# An antibody Fv against a bacterial BRCT domain

An aspartate in a loop near the target's N-terminus holds its negative charge out toward the binder, at the edge of a site built from loops and helices. The target is a bacterial BRCT domain-containing protein, possibly just one domain of it, and the binder is an antibody Fv. Every structure and binding effect here is a prediction model's presumably sensible estimate, and none has been measured.

Target: MKDSYLVSDIFDNLSFVFTGSLEKLKRNDAKNIVELNGGRVSSSVSKNTSFLVAGSSAGSKLKKAQELGVKVITEFDFLKMIENE

Starting design: VH: DVQLQESGPSLVKPSQTLSLTCSVTGDSITSGQWSWIRKFPGNRLEYMGFVLRSGRVSYNPSLKSRISITRDTSKNQYYLDLNSVTTEDTATYYCANEFKGYWGQGTLVTVSA VL: DIVLTQSPATLSVTPGNSVSLSCRASQSVEKLVHWYQQKSHESPRLLIKYTYLLMSGIPSRFSGSGSGTDFTLSINSVETEDFGMYFCQQVTKKSLTFGGGTKLEIK

The two are predicted to dock like this:
């Protein structure tokens, strides 16, 4: 399976939803980073979402994540994942 | 602490296969991804390839016909085989998990008759 | 193939002054550029991921900017420990390549 190019697999089998305004990253940059590292980004939260990355001005996606028990992390937490293993 | 150490011959003849081993201590090679990178005389760096956590490999297209990267999880080692070397393959070879900042010290391999 | 051209090849600077190192890509790499430092007799050290994300332990005097084809590594008030080689690397979906490097040296 060499159809997709990856720079790493640190997000293998992980799915992310971004909501609100990020302080350091542009949303499209964050999406590209997730995908380059083996992950997926969705526009909506489901029970299969691994992480919701919540920026400022959280909206209905944050409520949905809380209702579904989806783990909510900050942009800082996400950046640490990129930096670490 | 994580340590990486390259080992193998320092001199290889043209047309032979260059074989290097990277020994990793302090971390499991199945918990990260591991790369081979070389530095030519004149300070040019070239990314050769890597093995992912899953065991899948990715190679620099310029080396694709000559390169093989494999690993042995029981020994916590991964390997570089570069076939049909020429004097242009003379370089310092590094093993690395560069995104975590782990690098070996590098080993100079000279290809010479 | 994507070619990264770093300029200047050598940059001489007096400690305390600020510098900018250039990396130009032969085609757009969006913001998918990393920066490394390599001092004499050391392995490369990752400074910045994805154009502008500073790694832990890297001094805040380092910063990165750019998009598309033109990228810059900036060092405010160069310190003596900053002298060495600097490499940009593009990490697009097509390949991974390094620039030729810029040597930062004491004036």
């Amino acid at each position: 399976m060499k159809d997709s190019y990856l720079v790493s697999d640190i997000f293998d089998n992980l799915s992310f939803v971004f909501t609100g305004s990020l302080e350091k990253l542009k949303r499209n940059d964050a999406k590209n980073i997730v995908e380059l590292n083996g992950g997926r980004v969705s526009s909506s939260v489901s029970k299969n979402t691994s992480f919701l990355v919540a920026g400022s001005s959280a909206g209905s996606k944050l409520k949905k994540a809380q209702e579904l028990g989806v783990k909510v992390i900050t942009e800082f937490d996400f950046l640490k994942m990129i930096e670490n293993e | 602490d994580v340590q990486l150490q390259e080992s193998g011959p320092s001199l290889v003849k043209p047309s032979q296969t260059l074989s290097l081993t990277c020994s990793v201590t302090g971390d499991s090679i199945t918990s990260g991804q591991w790369s081979w990178i070389r530095k030519f005389p004149g300070n040019r760096l070239e990314y050769m390839g890597f093995v992912l956590r899953s065991g899948r490999v990715s190679y620099n297209p310029s080396l694709k016909s000559r390169i093989s990267i494999t690993r042995d999880t029981s020994k916590n080692q991964y390997y570089l085989d570069l076939n049909s070397v020429t004097t242009e393959d003379t370089a310092t070879y590094y093993c690395a998990n560069e995104f975590k900042g782990y690098w070996g010290q590098g080993t100079l391999v000279t290809v010479s008759a | 193939d994507i070619v990264l051209t770093q300029s200047p090849a050598t940059l001489s600077v007096t400690p305390g002054n600020s510098v900018s190192l250039s990396c130009r890509a032969s085609q757009s790499v969006e913001k998918l550029v990393h920066w490394y430092q390599q001092k004499s007799h050391e392995s490369p050290r990752l400074l910045i991921k994805y154009t502008y994300l500073l790694m832990s332990g890297i001094p805040s005097r380092f910063s990165g900017s750019g998009s598309g084809t033109d990228f810059t590594l900036s060092i405010n008030s160069v310190e003596t420990e900053d002298f060495g080689m600097y490499f940009c690397q593009q990490v697009t979906k097509k390949s991974l390549t390094f620039g030729g490097g810029t040597k930062l040296e004491i004036k």

Numbering is sequential along each chain. Binder residues carry VH or VL, and all others belong to the target. Each round is compared with the working design, the best so far.

## The VL loops

What happens if VL Y50->F removes a hydroxyl from CDR-L2? The modelled interaction gets weaker. The tyrosine lies against I33 and I82 and hydrogen-bonds to N37. Phenylalanine keeps I33 and picks up L36, but loses I82 and cannot make the bond, which probably accounts for the drop. The tyrosine stays.

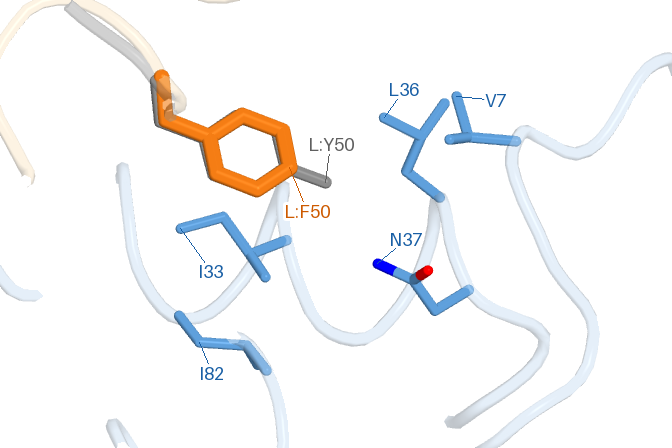
VL Y50->F near I33, L36, N37 and I82, with the old side chain gray, the new one orange and target residues blue. Each close-up shows one of several predicted models, with close polar atoms joined by dashes; the text counts only contacts that most of the models share.

How does VL V91->I, in CDR-L3, fare? Predicted binding is about the same. Valine only grazes V7 and L36, and the longer isoleucine adds an equally faint touch on Y5. The swap is set aside.

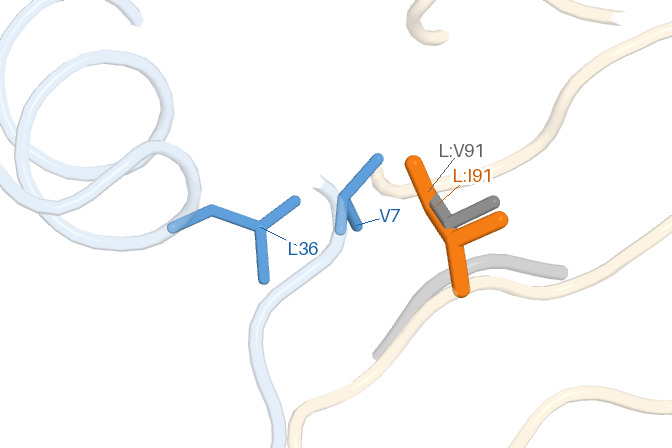
VL V91->I beside the target's V7 and L36.

What about VL Y52->F, in CDR-L2? The design is more likely to bind, by the model, and becomes the working design. Tyrosine rests on L25 and hydrogen-bonds to D29, whereas phenylalanine lies against K24, L25 and L79. Nearby, VL L53 trades L25 for I82 and E83, and VL K31 loses both a salt bridge to D29 and an unfavorable closeness to K26. Broader nonpolar contact seems to outweigh the lost polar links.

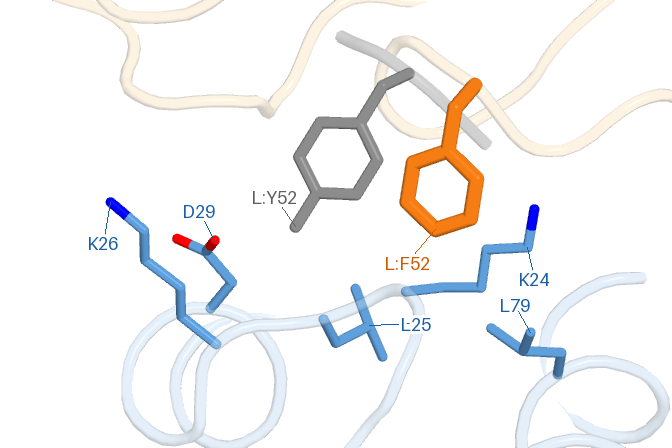
VL Y52->F among K24, L25, K26, D29 and L79.

What does VL Y50->F do in this new setting? It gives a far poorer predicted binder and is dropped. The ring keeps both I33 and I82 this time, and VL S56 even gains a hydrogen bond to E83. That points to the missing bond to N37 as the cost.

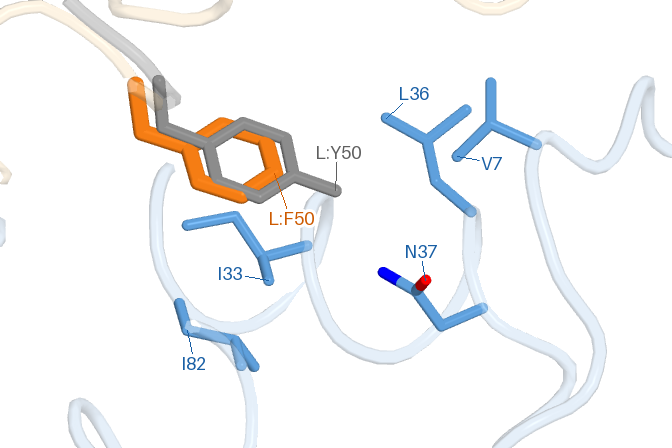
VL Y50->F with I33, L36, N37 and I82.

How does CDR-L2 respond to VL M55->W? The modelled interaction gets much weaker, so methionine stays. Both side chains rest on E83, but with tryptophan, VL L53 shifts from E83 to L79, VL F52 loses L79, and VL S56 loses its backbone hydrogen bond to E83. The rigid, bulky ring probably unsettles its neighbors.

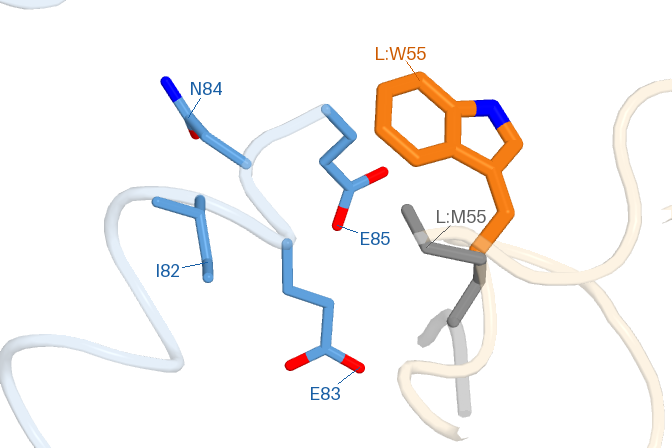
VL M55->W beside I82, E83, N84 and E85.

And if VL Y50->N puts an amide in place of the ring? The design is far less likely to bind, by the model, and is discarded. No reliable placement on the target emerges, so new contacts cannot be read. Asparagine can hydrogen-bond, but is presumably too short to cover I33 and I82 while reaching N37.

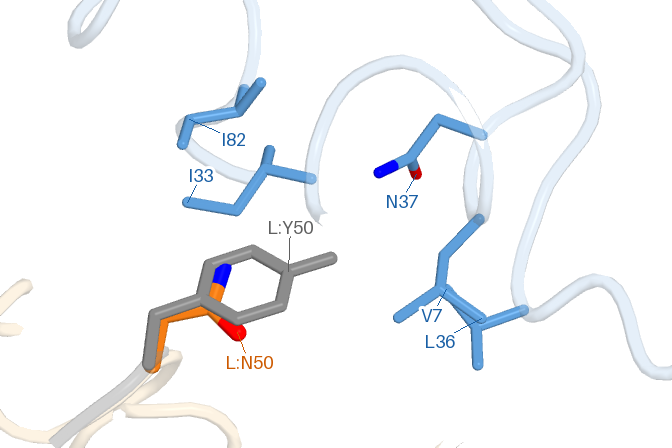
VL Y50->N with I33, N37 and I82.

What comes of VL K93->R, in CDR-L3? The prediction hardly moves, and lysine stays. It only brushes Y5, while arginine finds no lasting partner, so little is lost or gained.

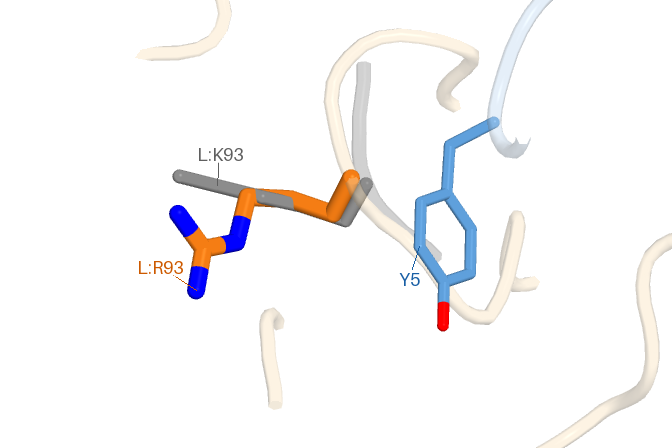
VL K93->R near the target's Y5.

What happens when VL Y50->N, L54->G and L96->I come together? Predicted binding falls sharply, and none is kept. The old leucines only skim the target, VL L54 at E83 and VL L96 at V7, and the model cannot dock the variant with confidence. VL Y50->N does similar damage alone, so the other swaps remain unjudged.

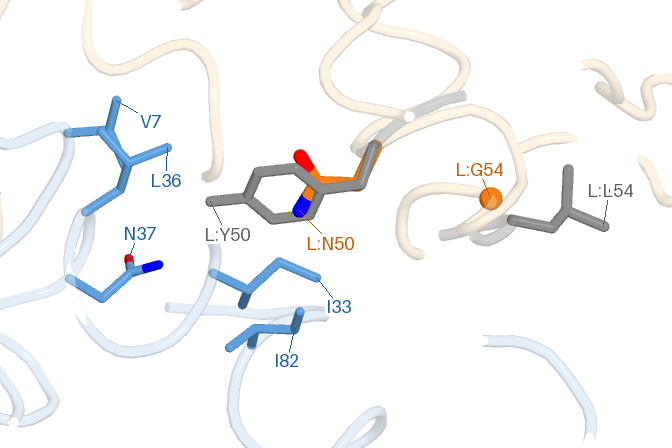
VL Y50->N and L54->G, with I33, N37 and I82.

## CDR-H2 and the N-terminal loop

How do VH R53->K, VH F99->E and VL F52->Q fare as a set? They make a poorer predicted binder and are dropped. In CDR-H2, arginine holds D9 through a salt bridge and backbone hydrogen bonds, while lysine, despite its matching charge, hardly reaches it. In CDR-H3, glutamate gives up phenylalanine's contact with V7 and only grazes N84 and E85. VL Q52 keeps just a trace of K24 from the patch the ring covered. New links from VH R56 to D12 and VH S58 to the L6 backbone evidently do not compensate, though no single swap can be blamed.

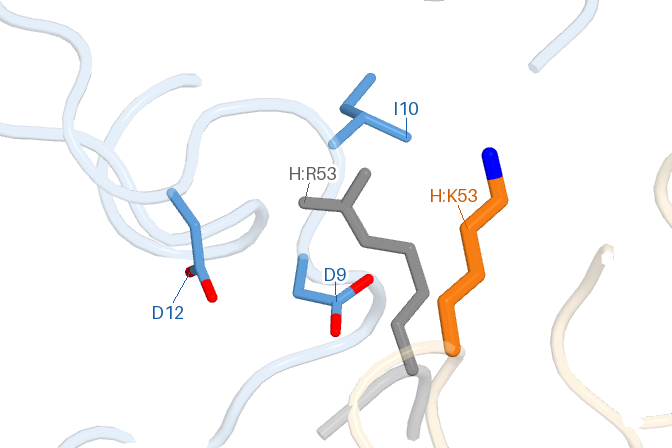
VH R53->K beside D9, I10 and D12.

What about VH R53->Y alone? The modelled interaction weakens, and arginine stays. Tyrosine lies against L6 and D9 but makes neither the salt bridge nor the hydrogen bonds, and VH Q33 shifts from S8 to V7. The aspartate appears to prefer arginine's charged, multi-pronged grip to a neutral ring.

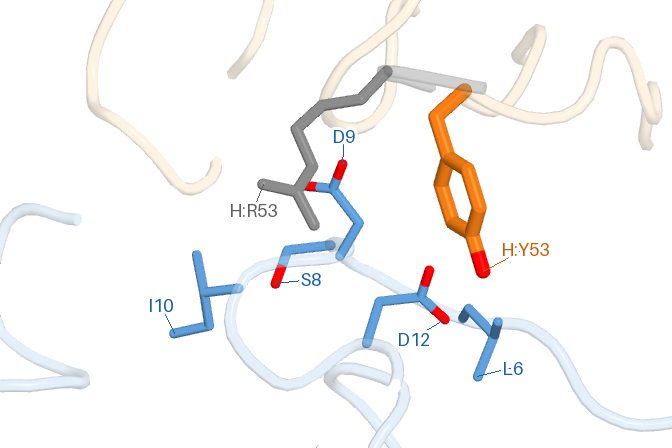
VH R53->Y with L6, S8, D9 and I10.

## The helix from D29 to N37

What does VL K31->I do in CDR-L1? It yields a better predicted binder, which becomes the working design. Both residues simply rest against D29, the lysine's salt bridge having already gone, so the contacts do not explain the gain. Perhaps a compact nonpolar side chain sits more easily than a flexible charge with no partner.

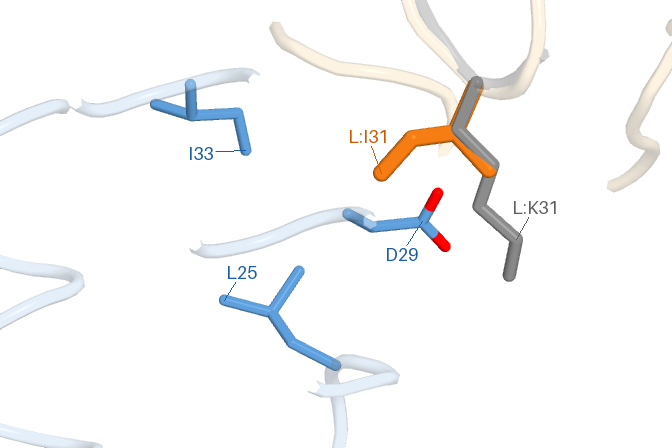
VL K31->I near L25, D29 and I33.

How does VL K93->R fare against this design? It is about as likely to bind, by the model, and is not kept. Lysine has no stable contact here, whereas arginine forms a salt bridge with E35. Such a pair may be worth little if water surrounds it.

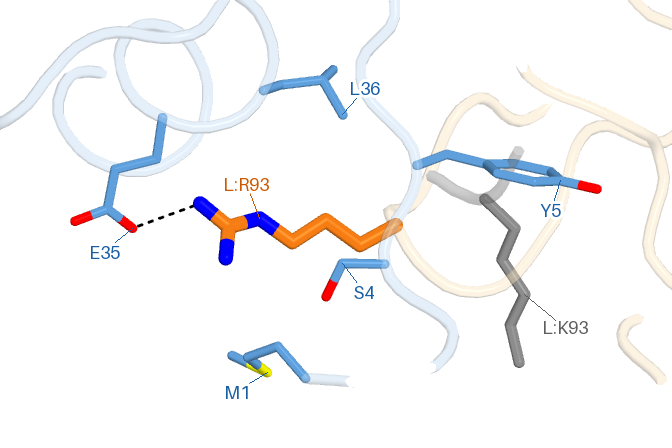
VL K93->R with Y5, E35 and L36.

What follows from VL Y50->D, L54->S and K94->R together? The design is a much poorer predicted binder and is discarded. With no trustworthy pose, only the old contacts are known: VL L54 and VL K94 lightly touch E83 and Y5, while VL Y50 spans I33, I82 and N37. A short acid facing those isoleucines is the likeliest culprit, although it is not tested alone.

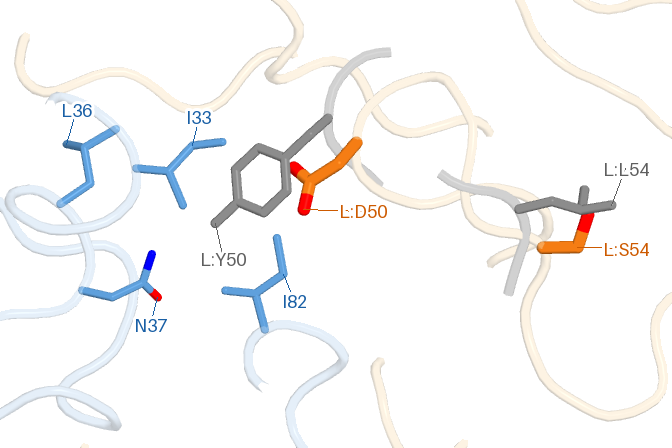
VL Y50->D and L54->S, with I33, L36, N37 and I82.

## The loops around V7 and E83

What is the effect of VH F50->I, in CDR-H2? Predicted binding is essentially unchanged, so phenylalanine stays. Its ring leans on V7, whereas isoleucine only skims L6 and V7. VH Q33 loses its bond to the V7 backbone and VL L32 loses L36, but VH R56 gains L6 and VL K93 links to Y5 and E35. The changes seem to cancel.

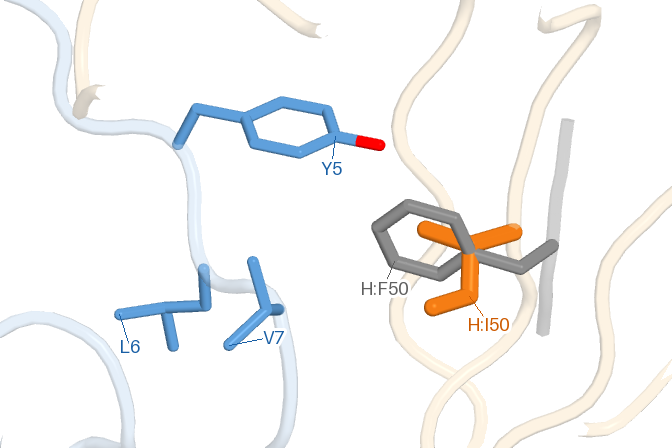
VH F50->I beside Y5, L6 and V7.

And VL S56->T, in CDR-L2? The modelled interaction holds level, and serine stays. Threonine keeps the backbone hydrogen bond to E83 and adds side-chain bonds to K80 and E83. Serine makes these too in the starting design, so either small hydroxyl seems to serve.

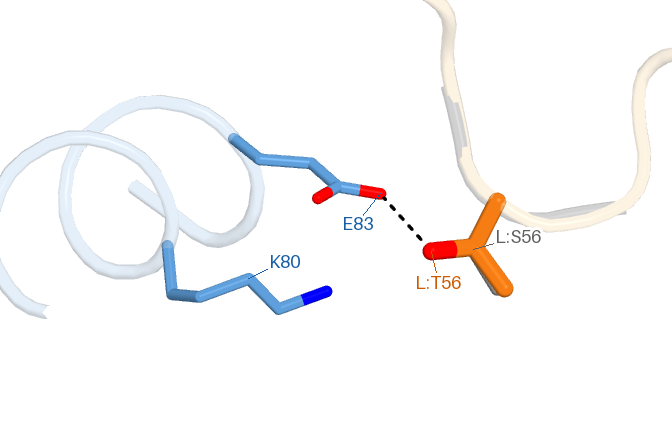
VL S56->T with K80 and E83.

What happens with VH Q33->L, VH R53->H and VL L53->Q combined? The design is far less likely to bind, by the model, and all are dropped. In CDR-H1, leucine touches V7 but loses glutamine's hydrogen bond to that backbone and its contact with S8. Histidine rests on D9 without arginine's salt bridge or hydrogen bonds. VL Q53 keeps L79 but loses I82 and E83. VH L52 also leaves S8 and D9, and VH F50 moves from V7 to Y5. New contacts with N84 apparently cannot offset the loosened hold, but the blame cannot be divided.

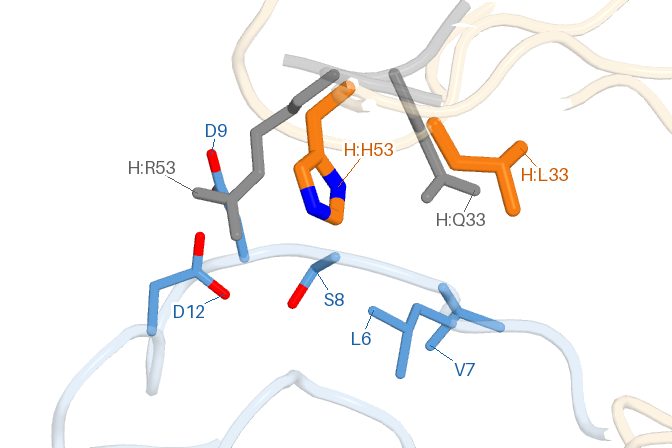
VH R53->H and Q33->L near V7, S8 and D9, with the old binder laid onto the new pose.

How do VH K100->R, VL V91->I and VL K94->S fare together? The modelled interaction gets stronger, and all are kept. In CDR-H3, arginine forms a salt bridge with E85, which lysine only brushed. In CDR-L3, isoleucine firms up valine's faint contacts with V7 and L36, and its backbone hydrogen-bonds to Y5. Serine settles against Y5, which VL K94 hardly met. VL V91->I alone made no difference earlier, so the credit belongs to the set.

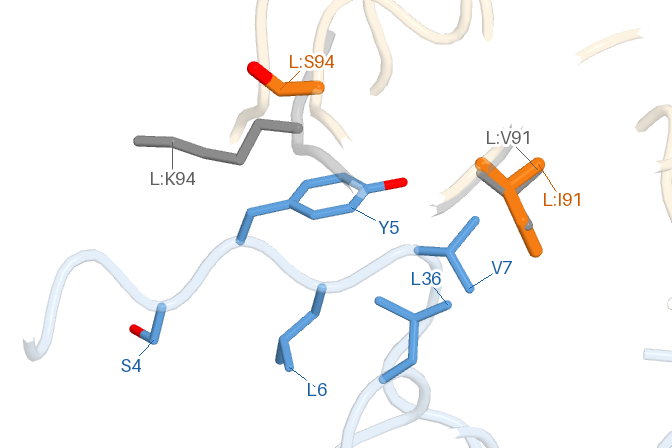
VL V91->I and K94->S among Y5, V7 and L36.

## What this target wants

That design is the best overall, a far better predicted binder than the start, with a confidently modelled interface. It carries VH K100->R and VL K31->I, Y52->F, V91->I and K94->S.

Final design: VH: DVQLQESGPSLVKPSQTLSLTCSVTGDSITSGQWSWIRKFPGNRLEYMGFVLRSGRVSYNPSLKSRISITRDTSKNQYYLDLNSVTTEDTATYYCANEFRGYWGQGTLVTVSA VL: DIVLTQSPATLSVTPGNSVSLSCRASQSVEILVHWYQQKSHESPRLLIKYTFLLMSGIPSRFSGSGSGTDFTLSINSVETEDFGMYFCQQITKSSLTFGGGTKLEIK

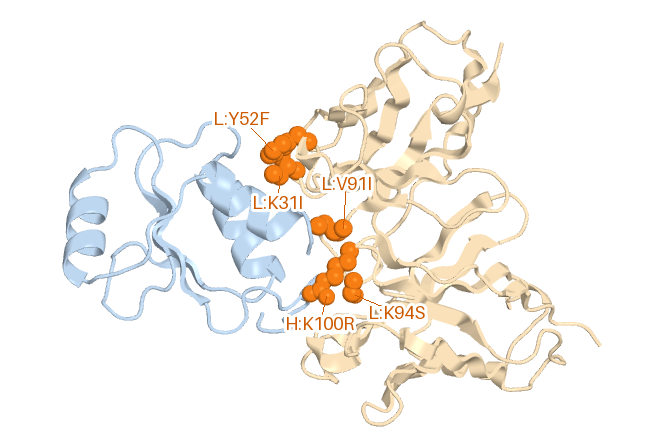
The whole final complex, with the target pale blue, the binder pale orange and side chains that differ from the start as orange spheres.

Above all, the predictions favor tyrosine at VL 50, with its ring on I33 and I82 and its hydroxyl bonded to N37. They favor arginine at VH 53 for D9, phenylalanine at VL 52 for K24 and L25, and isoleucine at VL 31 beside D29.

Evidence from combined swaps supports, less firmly, arginine at VH 100 for E85, and isoleucine at VL 91 with serine at VL 94 around Y5, V7 and L36. It also suggests keeping VH Q33, VH F99 and VL L53.

The model advises against losing the ring or hydroxyl of VL Y50, replacing VH R53, or putting tryptophan in place of VL M55. It is indifferent to the swaps tried at VH 50, VL 56 and VL 93, where an added hydrogen bond or salt bridge brings no predicted gain.